# Editing a nanobody against a Moorella thermoacetica protein

A glutamate sits on a helix of the target, its negative charge about one turn from an arginine and close to a patch of small and aliphatic side chains. The target is a plasmid stabilization system protein from Moorella thermoacetica, and the binder is a nanobody. All structures and binding outcomes here are computed by a model, and none has been measured.

Target sequence: MNSDYKVVLSSQARKTLAKVDGNTRERLAGAIEGLRKYPPEGDIRALVGRPGQLRCRVGQWRIIFRQNRERCITEIGAILPRGEAYK

Starting nanobody: QVQLQESGGGLVQAGGSLRLSCAASERISSHYAIGWFRQAPGREREFLAQINLKDGSTYYAESVKDRTTISRDNAKNTVYLEMNNLNADDTGIYFCAAQRFGKITLEALYEYWGQGTQVTVSS

Predicted structure:
């Protein structure tokens, strides 16, 4: 059967999920569930200037991530408001 | 720091039932949800059930929902997992875990984990 990827959250992503309101948290976590798939589900685009990194748009938020196909891991590097640069 | 301890594991006959306990070292805030996971040898950890301590709402994995109950005893700071009609595929290490993200059952959101209790189902 299809295996979902494991998710690893950065410290920034975990802190952001703790700070947002409950409705926003549920939407972000639901989107992250879609990123456990390969190919990932959601509003996905490549991150400009960062080869191998992707972004998933969720309302006013973006989830910055990459997927390691060999290890079946989705690495969530950041969760950022729209318009904030990923550094 | 919250510490979680599972108990109630051991040998169980096929067709039988288990009742696992997850005790916290201190009163867990109603802000948390408590979930149960299991891991068979060589397999990834699998979500089973979660109870939200704020409103008592429960979530169950589809594969086990017909034979599984999660409940709590606020007076004893304890959450229980009951599972009926056990079979060999239910053998594994059972973990309880705590997270503060509401009804979301994503494993990566669970912050605190117990050490696990072995359940072995034999015929």
């Amino acid at each position: 059967m299809n295996s979902d990827y494991k998710v690893v959250l950065s410290s920034q992503a975990r802190k952001t999920l703790a700070k947002v309101d409950g409705n926003t948290r549920e939407r972000l976590a639901g989107a992250i569930e879609g990123l456990r798939k390969y190919p990932p589900e959601g509003d996905i685009r490549a991150l400009v200037g960062r080869p191998g990194q992707l972004r998933c748009r969720v309302g006013q938020w973006r989830i910055i991530f990459r997927q390691n196909r060999e290890r079946c891991i989705t690495e969530i590097g950041a969760i950022l408001p729209r318009g904030e640069a990923y550094k | 720091q919250v510490q979680l301890q599972e108990s109630g594991g051991g040998l169980v006959q096929a067709g039988g039932s288990l009742r696992l306990s997850c005790a916290a070292s201190e009163r867990i805030s109603s802000h948390y949800a408590i979930g149960w996971f299991r891991q068979a040898p060589g397999r990834e950890r699998e979500f089973l059930a979660q109870i939200n301590l704020k409103d008592g709402s429960t979530y169950y994995a589809e594969s086990v929902k017909d034979r599984t109950t999660i409940s709590r005893d606020n007076a004893k700071n304890t959450v229980y997992l009951e599972m009926n009609n056990l079979n060999a595929d239910d053998t594994g290490i059972y973990f309880c875990a705590a997270q503060r993200f509401g009804k979301i059952t994503l494993e990566a959101l669970y912050e605190y984990w117990g050490q696990g209790t072995q359940v072995t189902v034999s015929s």

Numbering is sequential along each chain and follows no antibody scheme. Each design is compared with the parent sequence, meaning the best so far. The model cannot place the starting nanobody on the target with confidence.

## Leu106Val

What happens when Leu106, in the binder's CDR3 loop, is shortened to valine? The edit is predicted to be beneficial. A credible complex emerges, with Val106 resting against target Val7, Glu33 and Arg36 and making a backbone hydrogen bond to Glu33. A compact side chain probably lets the loop approach the helix closely. This design becomes the parent sequence.

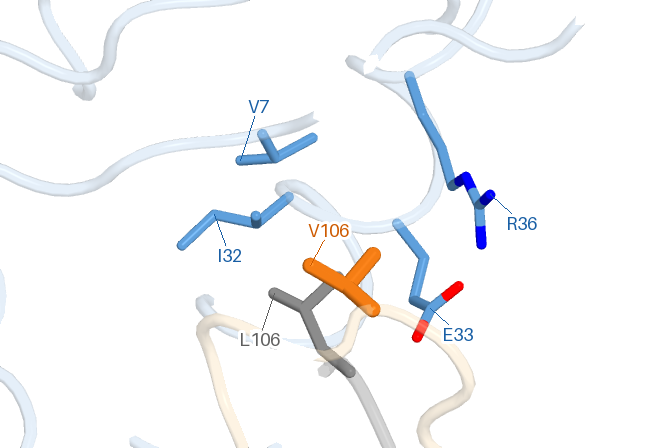
Leu106Val beside target Val7, Ile32, Glu33 and Arg36, with the old side chain gray, the new one orange and target residues blue. Throughout, dashed lines are the polar contacts of just the one model drawn; the discussion ignores those that don't recur across predictions.

## Thr105Asp

Can aspartate replace the neighboring Thr105? The calculation strongly disfavors it. Threonine hydrogen-bonds to target Glu33 and Arg36, also engaging Glu33 through the backbone, whereas the aspartate design has no reliable placement. A carboxylate might suit Arg36, but it lacks the hydroxyl donor and probably repels Glu33.

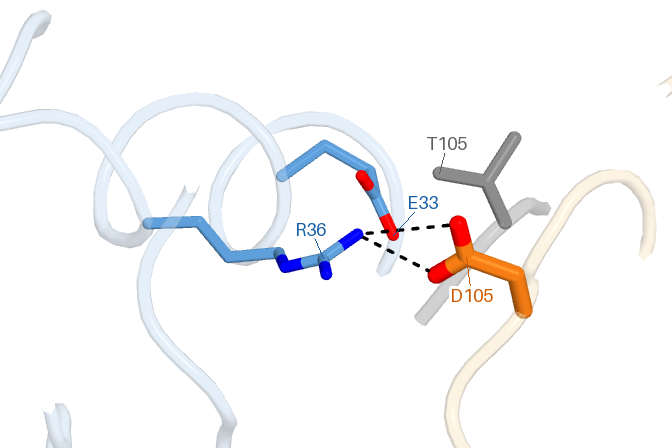
Thr105Asp with target Glu33 and Arg36.

## Val106Phe

How does phenylalanine fare at binder position 106? It is predicted to be highly deleterious. Valine's fit against target Val7, Glu33 and Arg36 gives way to an uncertain complex. Both residues are hydrophobic, so the ring's bulk is the likely difficulty.

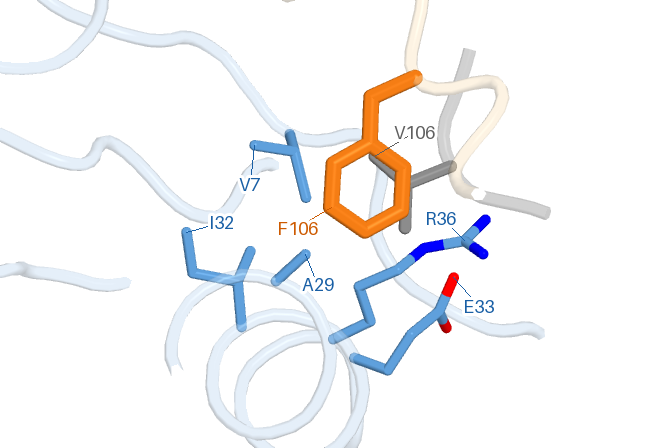
Val106Phe among target Val7, Ala29, Ile32, Glu33 and Arg36.

## Leu109Ile

What if Leu109, further along CDR3, becomes its isomer? Isoleucine is heavily disfavored by the calculation. Leucine lies against target Leu9, Ala29 and Ile32, but the variant cannot be positioned reliably. Volume is unchanged, which suggests that it matters where the side chain branches.

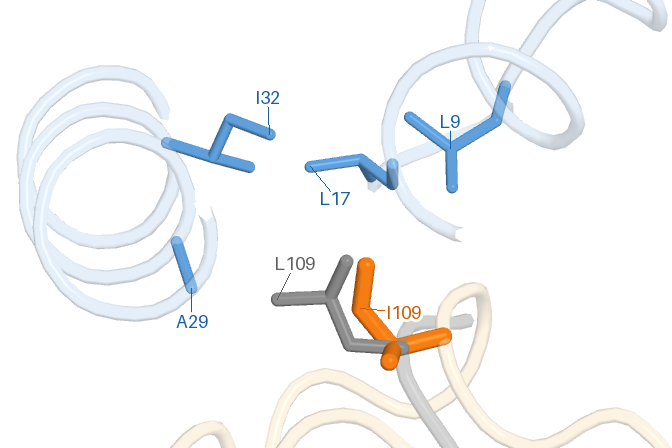
Leu109Ile near target Leu9, Leu17, Ala29 and Ile32.

## Ile104Leu

And the opposite swap, at binder Ile104? This edit is predicted to be deleterious, though less severely. Isoleucine leans on target Ala29 and Glu33, while leucine leaves the binding mode in doubt. A branch at the beta carbon, next to the backbone, may help shape this part of the loop.

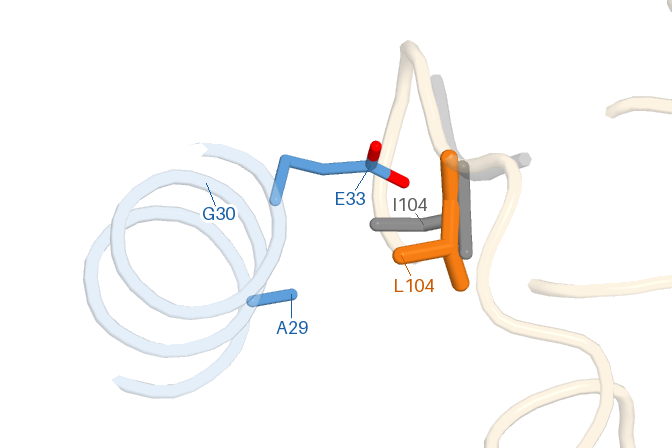
Ile104Leu beside target Ala29, Gly30 and Glu33.

## Leu109Phe

What does an aromatic ring do in place of binder Leu109? The calculation disfavors it by a wide margin. With leucine gone from target Leu9, Ala29 and Ile32, no convincing arrangement remains. The broad, rigid ring probably fits this aliphatic surface poorly.

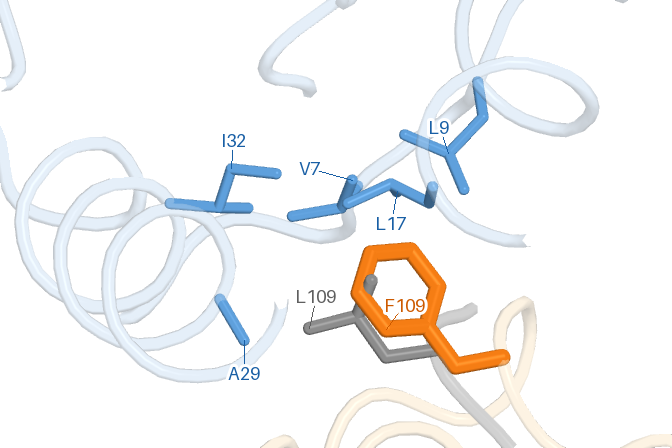
Leu109Phe near target Val7, Leu9, Leu17, Ala29 and Ile32.

## Gly102Ala

Does adding a methyl group at CDR3's Gly102 matter? It does, and the predicted effect is strongly deleterious. Glycine only grazes target Glu26, yet with alanine the model loses confidence in the complex. So faint a contact does not explain this, and the loop may need backbone angles that glycine adopts more easily.

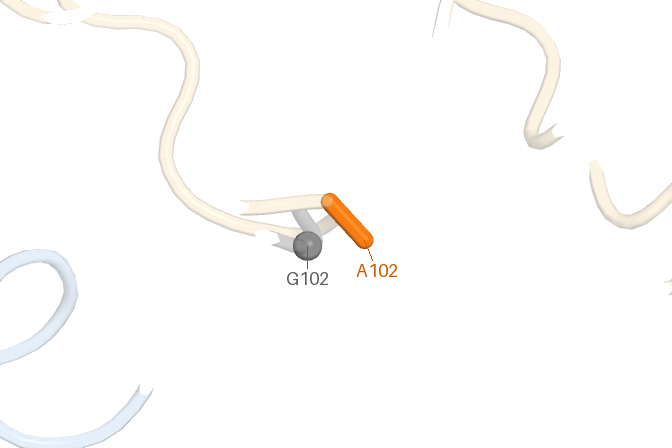
Gly102Ala laid onto the parent's pose, with no target residue close enough to be drawn.

## Phe101Asp

Can the binder trade Phe101 for an acid? The trade is sharply disfavored by the calculation. The ring covers target Leu17, Arg25 and Ala29, and the aspartate design finds no dependable position. Any attraction to Arg25 apparently cannot make up for the lost nonpolar surface.

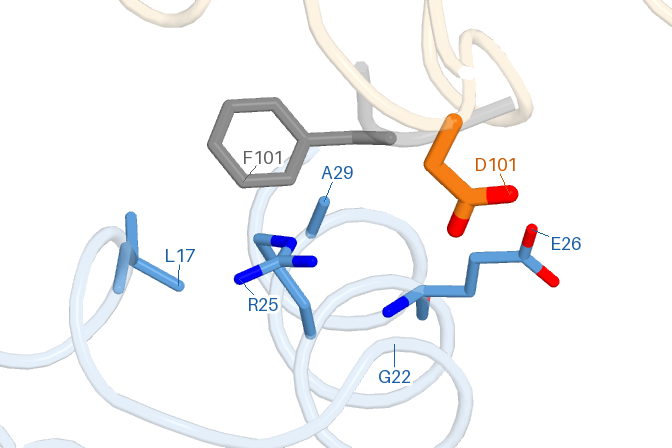
Phe101Asp near target Leu17, Gly22, Arg25, Glu26 and Ala29.

## Phe101Pro

What about proline at the same position? It too is predicted to be very deleterious, and the placement is again uncertain. Proline is nonpolar, but it restricts the backbone and probably cannot span target Leu17, Arg25 and Ala29. Both results point to a need for a large hydrophobic side chain.

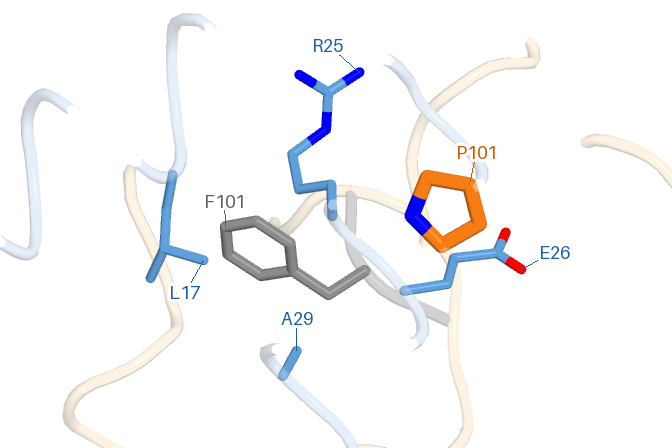
Phe101Pro near target Leu17, Arg25, Glu26 and Ala29.

## Arg100Gly

What follows from reducing Arg100, early in CDR3, to glycine? The calculation strongly disfavors the edit. Arginine brings a positive charge close to target Arg25, so removing it might seem helpful, yet the glycine design yields no trustworthy complex. The contacts do not account for this, though glycine may loosen the loop too much.

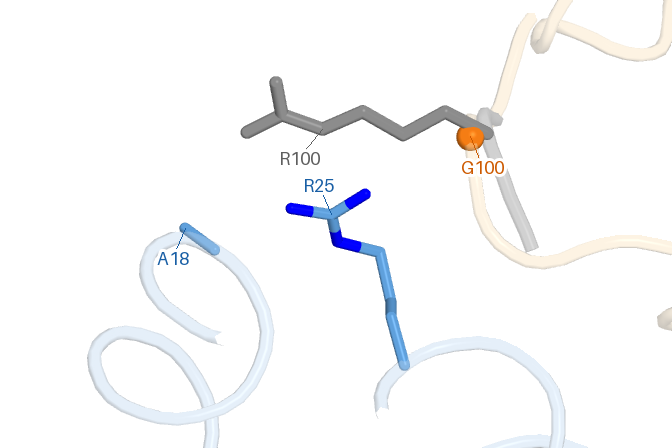
Arg100Gly with target Ala18 and Arg25.

## Ile104Thr

How does the binder respond to threonine in place of Ile104? The edit is favored by the calculation. Isoleucine's packing against target Ala29 and Glu33 is replaced by a hydrogen bond to Glu33, although binder Val106 loses its backbone bond to that residue. Threonine keeps the beta branch that leucine lacks and adds a hydroxyl suited to a carboxylate, which plausibly explains the gain. The edit joins Val106 in the parent sequence.

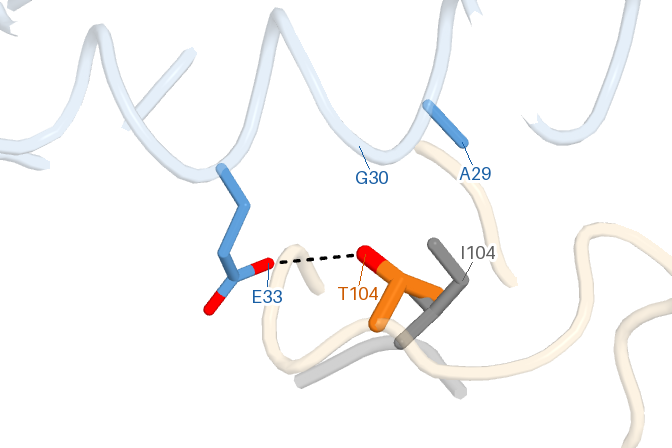
Ile104Thr beside target Ala29, Gly30 and Glu33.

## Arg100Asn

What does asparagine do in place of binder Arg100? It is predicted to be beneficial. The close approach of like charges at target Arg25 disappears, and Asn100 merely brushes that residue. Asparagine probably relieves repulsion without making the backbone as flexible as glycine does. This edit is also carried into the parent sequence.

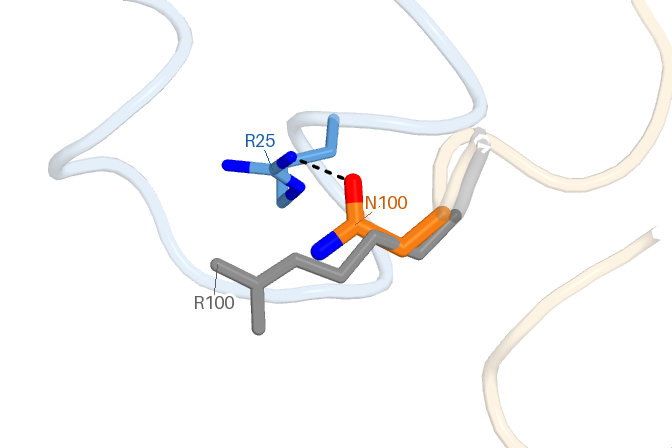
Arg100Asn with target Arg25.

## Leu109Lys

Can lysine stand in for binder Leu109? The prediction is that it is severely deleterious. In the current parent, leucine sits against target Ala29, while the lysine design cannot be placed with assurance. Its charged tip is probably unwelcome on this nonpolar surface.

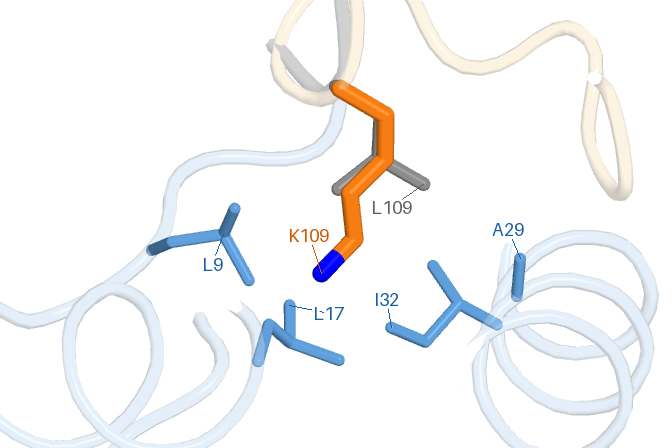
Leu109Lys near target Leu9, Leu17, Ala29 and Ile32.

## Ala108Phe

What happens when CDR3's Ala108 grows into phenylalanine? The calculation disfavors this markedly. Both side chains contact target Leu9, but alanine's backbone hydrogen bond to target Arg14 is lost and the nanobody shifts. Binder Phe101 and Leu109 leave target Ala29, and framework Glu44 loses its salt bridge with target Lys6. The ring seems to wedge the partners out of alignment.

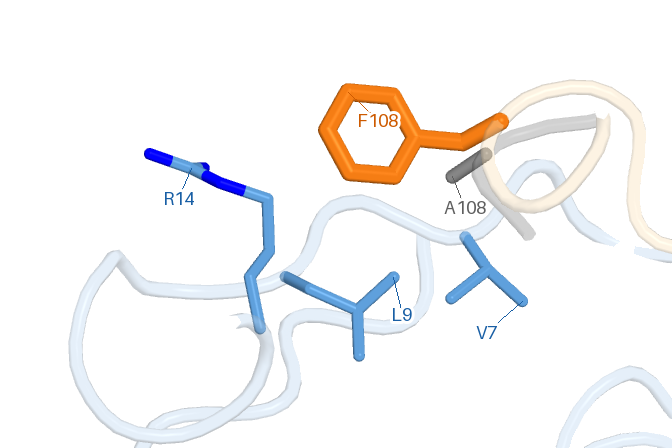
Ala108Phe near target Val7, Leu9 and Arg14.

## Asn100Glu

How does a negative charge fare at binder position 100? Glutamate is predicted to be strongly deleterious. Like asparagine, it makes only marginal contact with target Arg25, and no salt bridge forms. Binder Leu109 even gains contact with target Leu9, so the contacts leave the decline unexplained.

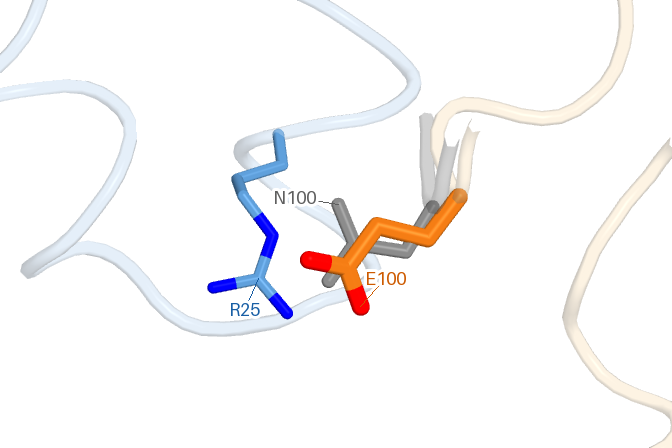
Asn100Glu with target Arg25.

## Val106Leu

With Asn100 and Thr104 in place, what if the binder's original Leu106 returns? The reversal is heavily disfavored by the calculation. Valine now nestles among target Val7, Ile32, Glu33 and Arg36, whereas leucine again leaves the complex unresolved. Together with the phenylalanine result, this suggests there is little room to spare.

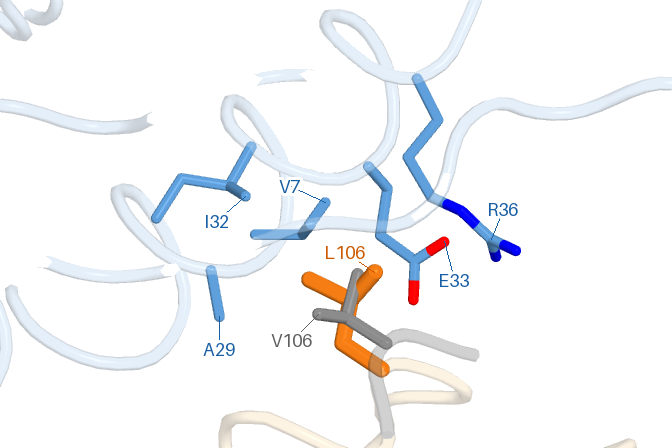
Val106Leu among target Val7, Ala29, Ile32, Glu33 and Arg36.

## Leu109Val

What comes of shortening binder Leu109 to valine? The edit is predicted to be highly deleterious. Leucine reaches target Ala29, but valine gives no dependable binding mode. Since isoleucine, phenylalanine and lysine also fare badly, the position seems to need leucine's particular length, branching and nonpolar character.

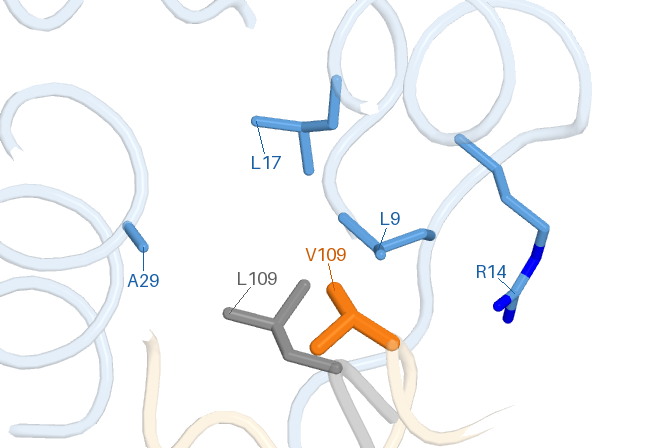
Leu109Val near target Leu9, Arg14, Leu17 and Ala29.

## What this target wants from a binder

The best design is Arg100Asn/Ile104Thr/Leu106Val. The calculation favors it greatly over the starting nanobody and models its interface with confidence.

Final sequence: QVQLQESGGGLVQAGGSLRLSCAASERISSHYAIGWFRQAPGREREFLAQINLKDGSTYYAESVKDRTTISRDNAKNTVYLEMNNLNADDTGIYFCAAQNFGKTTVEALYEYWGQGTQVTVSS

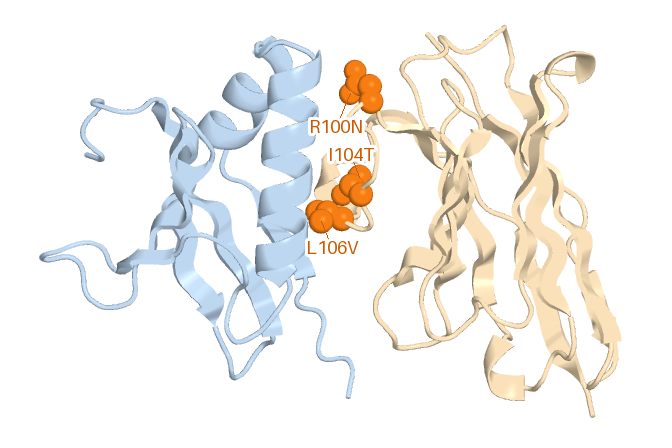
The whole final complex, with the target pale blue, the binder pale orange and the side chains that differ from the start as orange spheres.

The predictions favor an interface carried by CDR3, with small hydroxyl side chains facing the target's Glu33. Binder Thr104 and Thr105 both hydrogen-bond to it, and Thr105 also bonds to target Arg36. Beside them, a compact Val106 fits against target Val7, Ile32, Glu33 and Arg36.

The nonpolar contacts appear to need closely matched shapes: the ring of Phe101 over target Leu17, Arg25 and Ala29, Leu109 against target Ala29, and a small Ala108 against target Leu9, with its backbone bonded to target Arg14. Framework Glu44 adds a salt bridge to target Lys6, though no edit tests it directly. The predictions also prefer glycine at binder position 102 and neutral asparagine at 100, near target Arg25.

They argue against extra bulk at 102, 106 or 108, leucine at 104, an acid at 100, 101 or 105, glycine at 100, proline at 101, and every replacement tried for Leu109.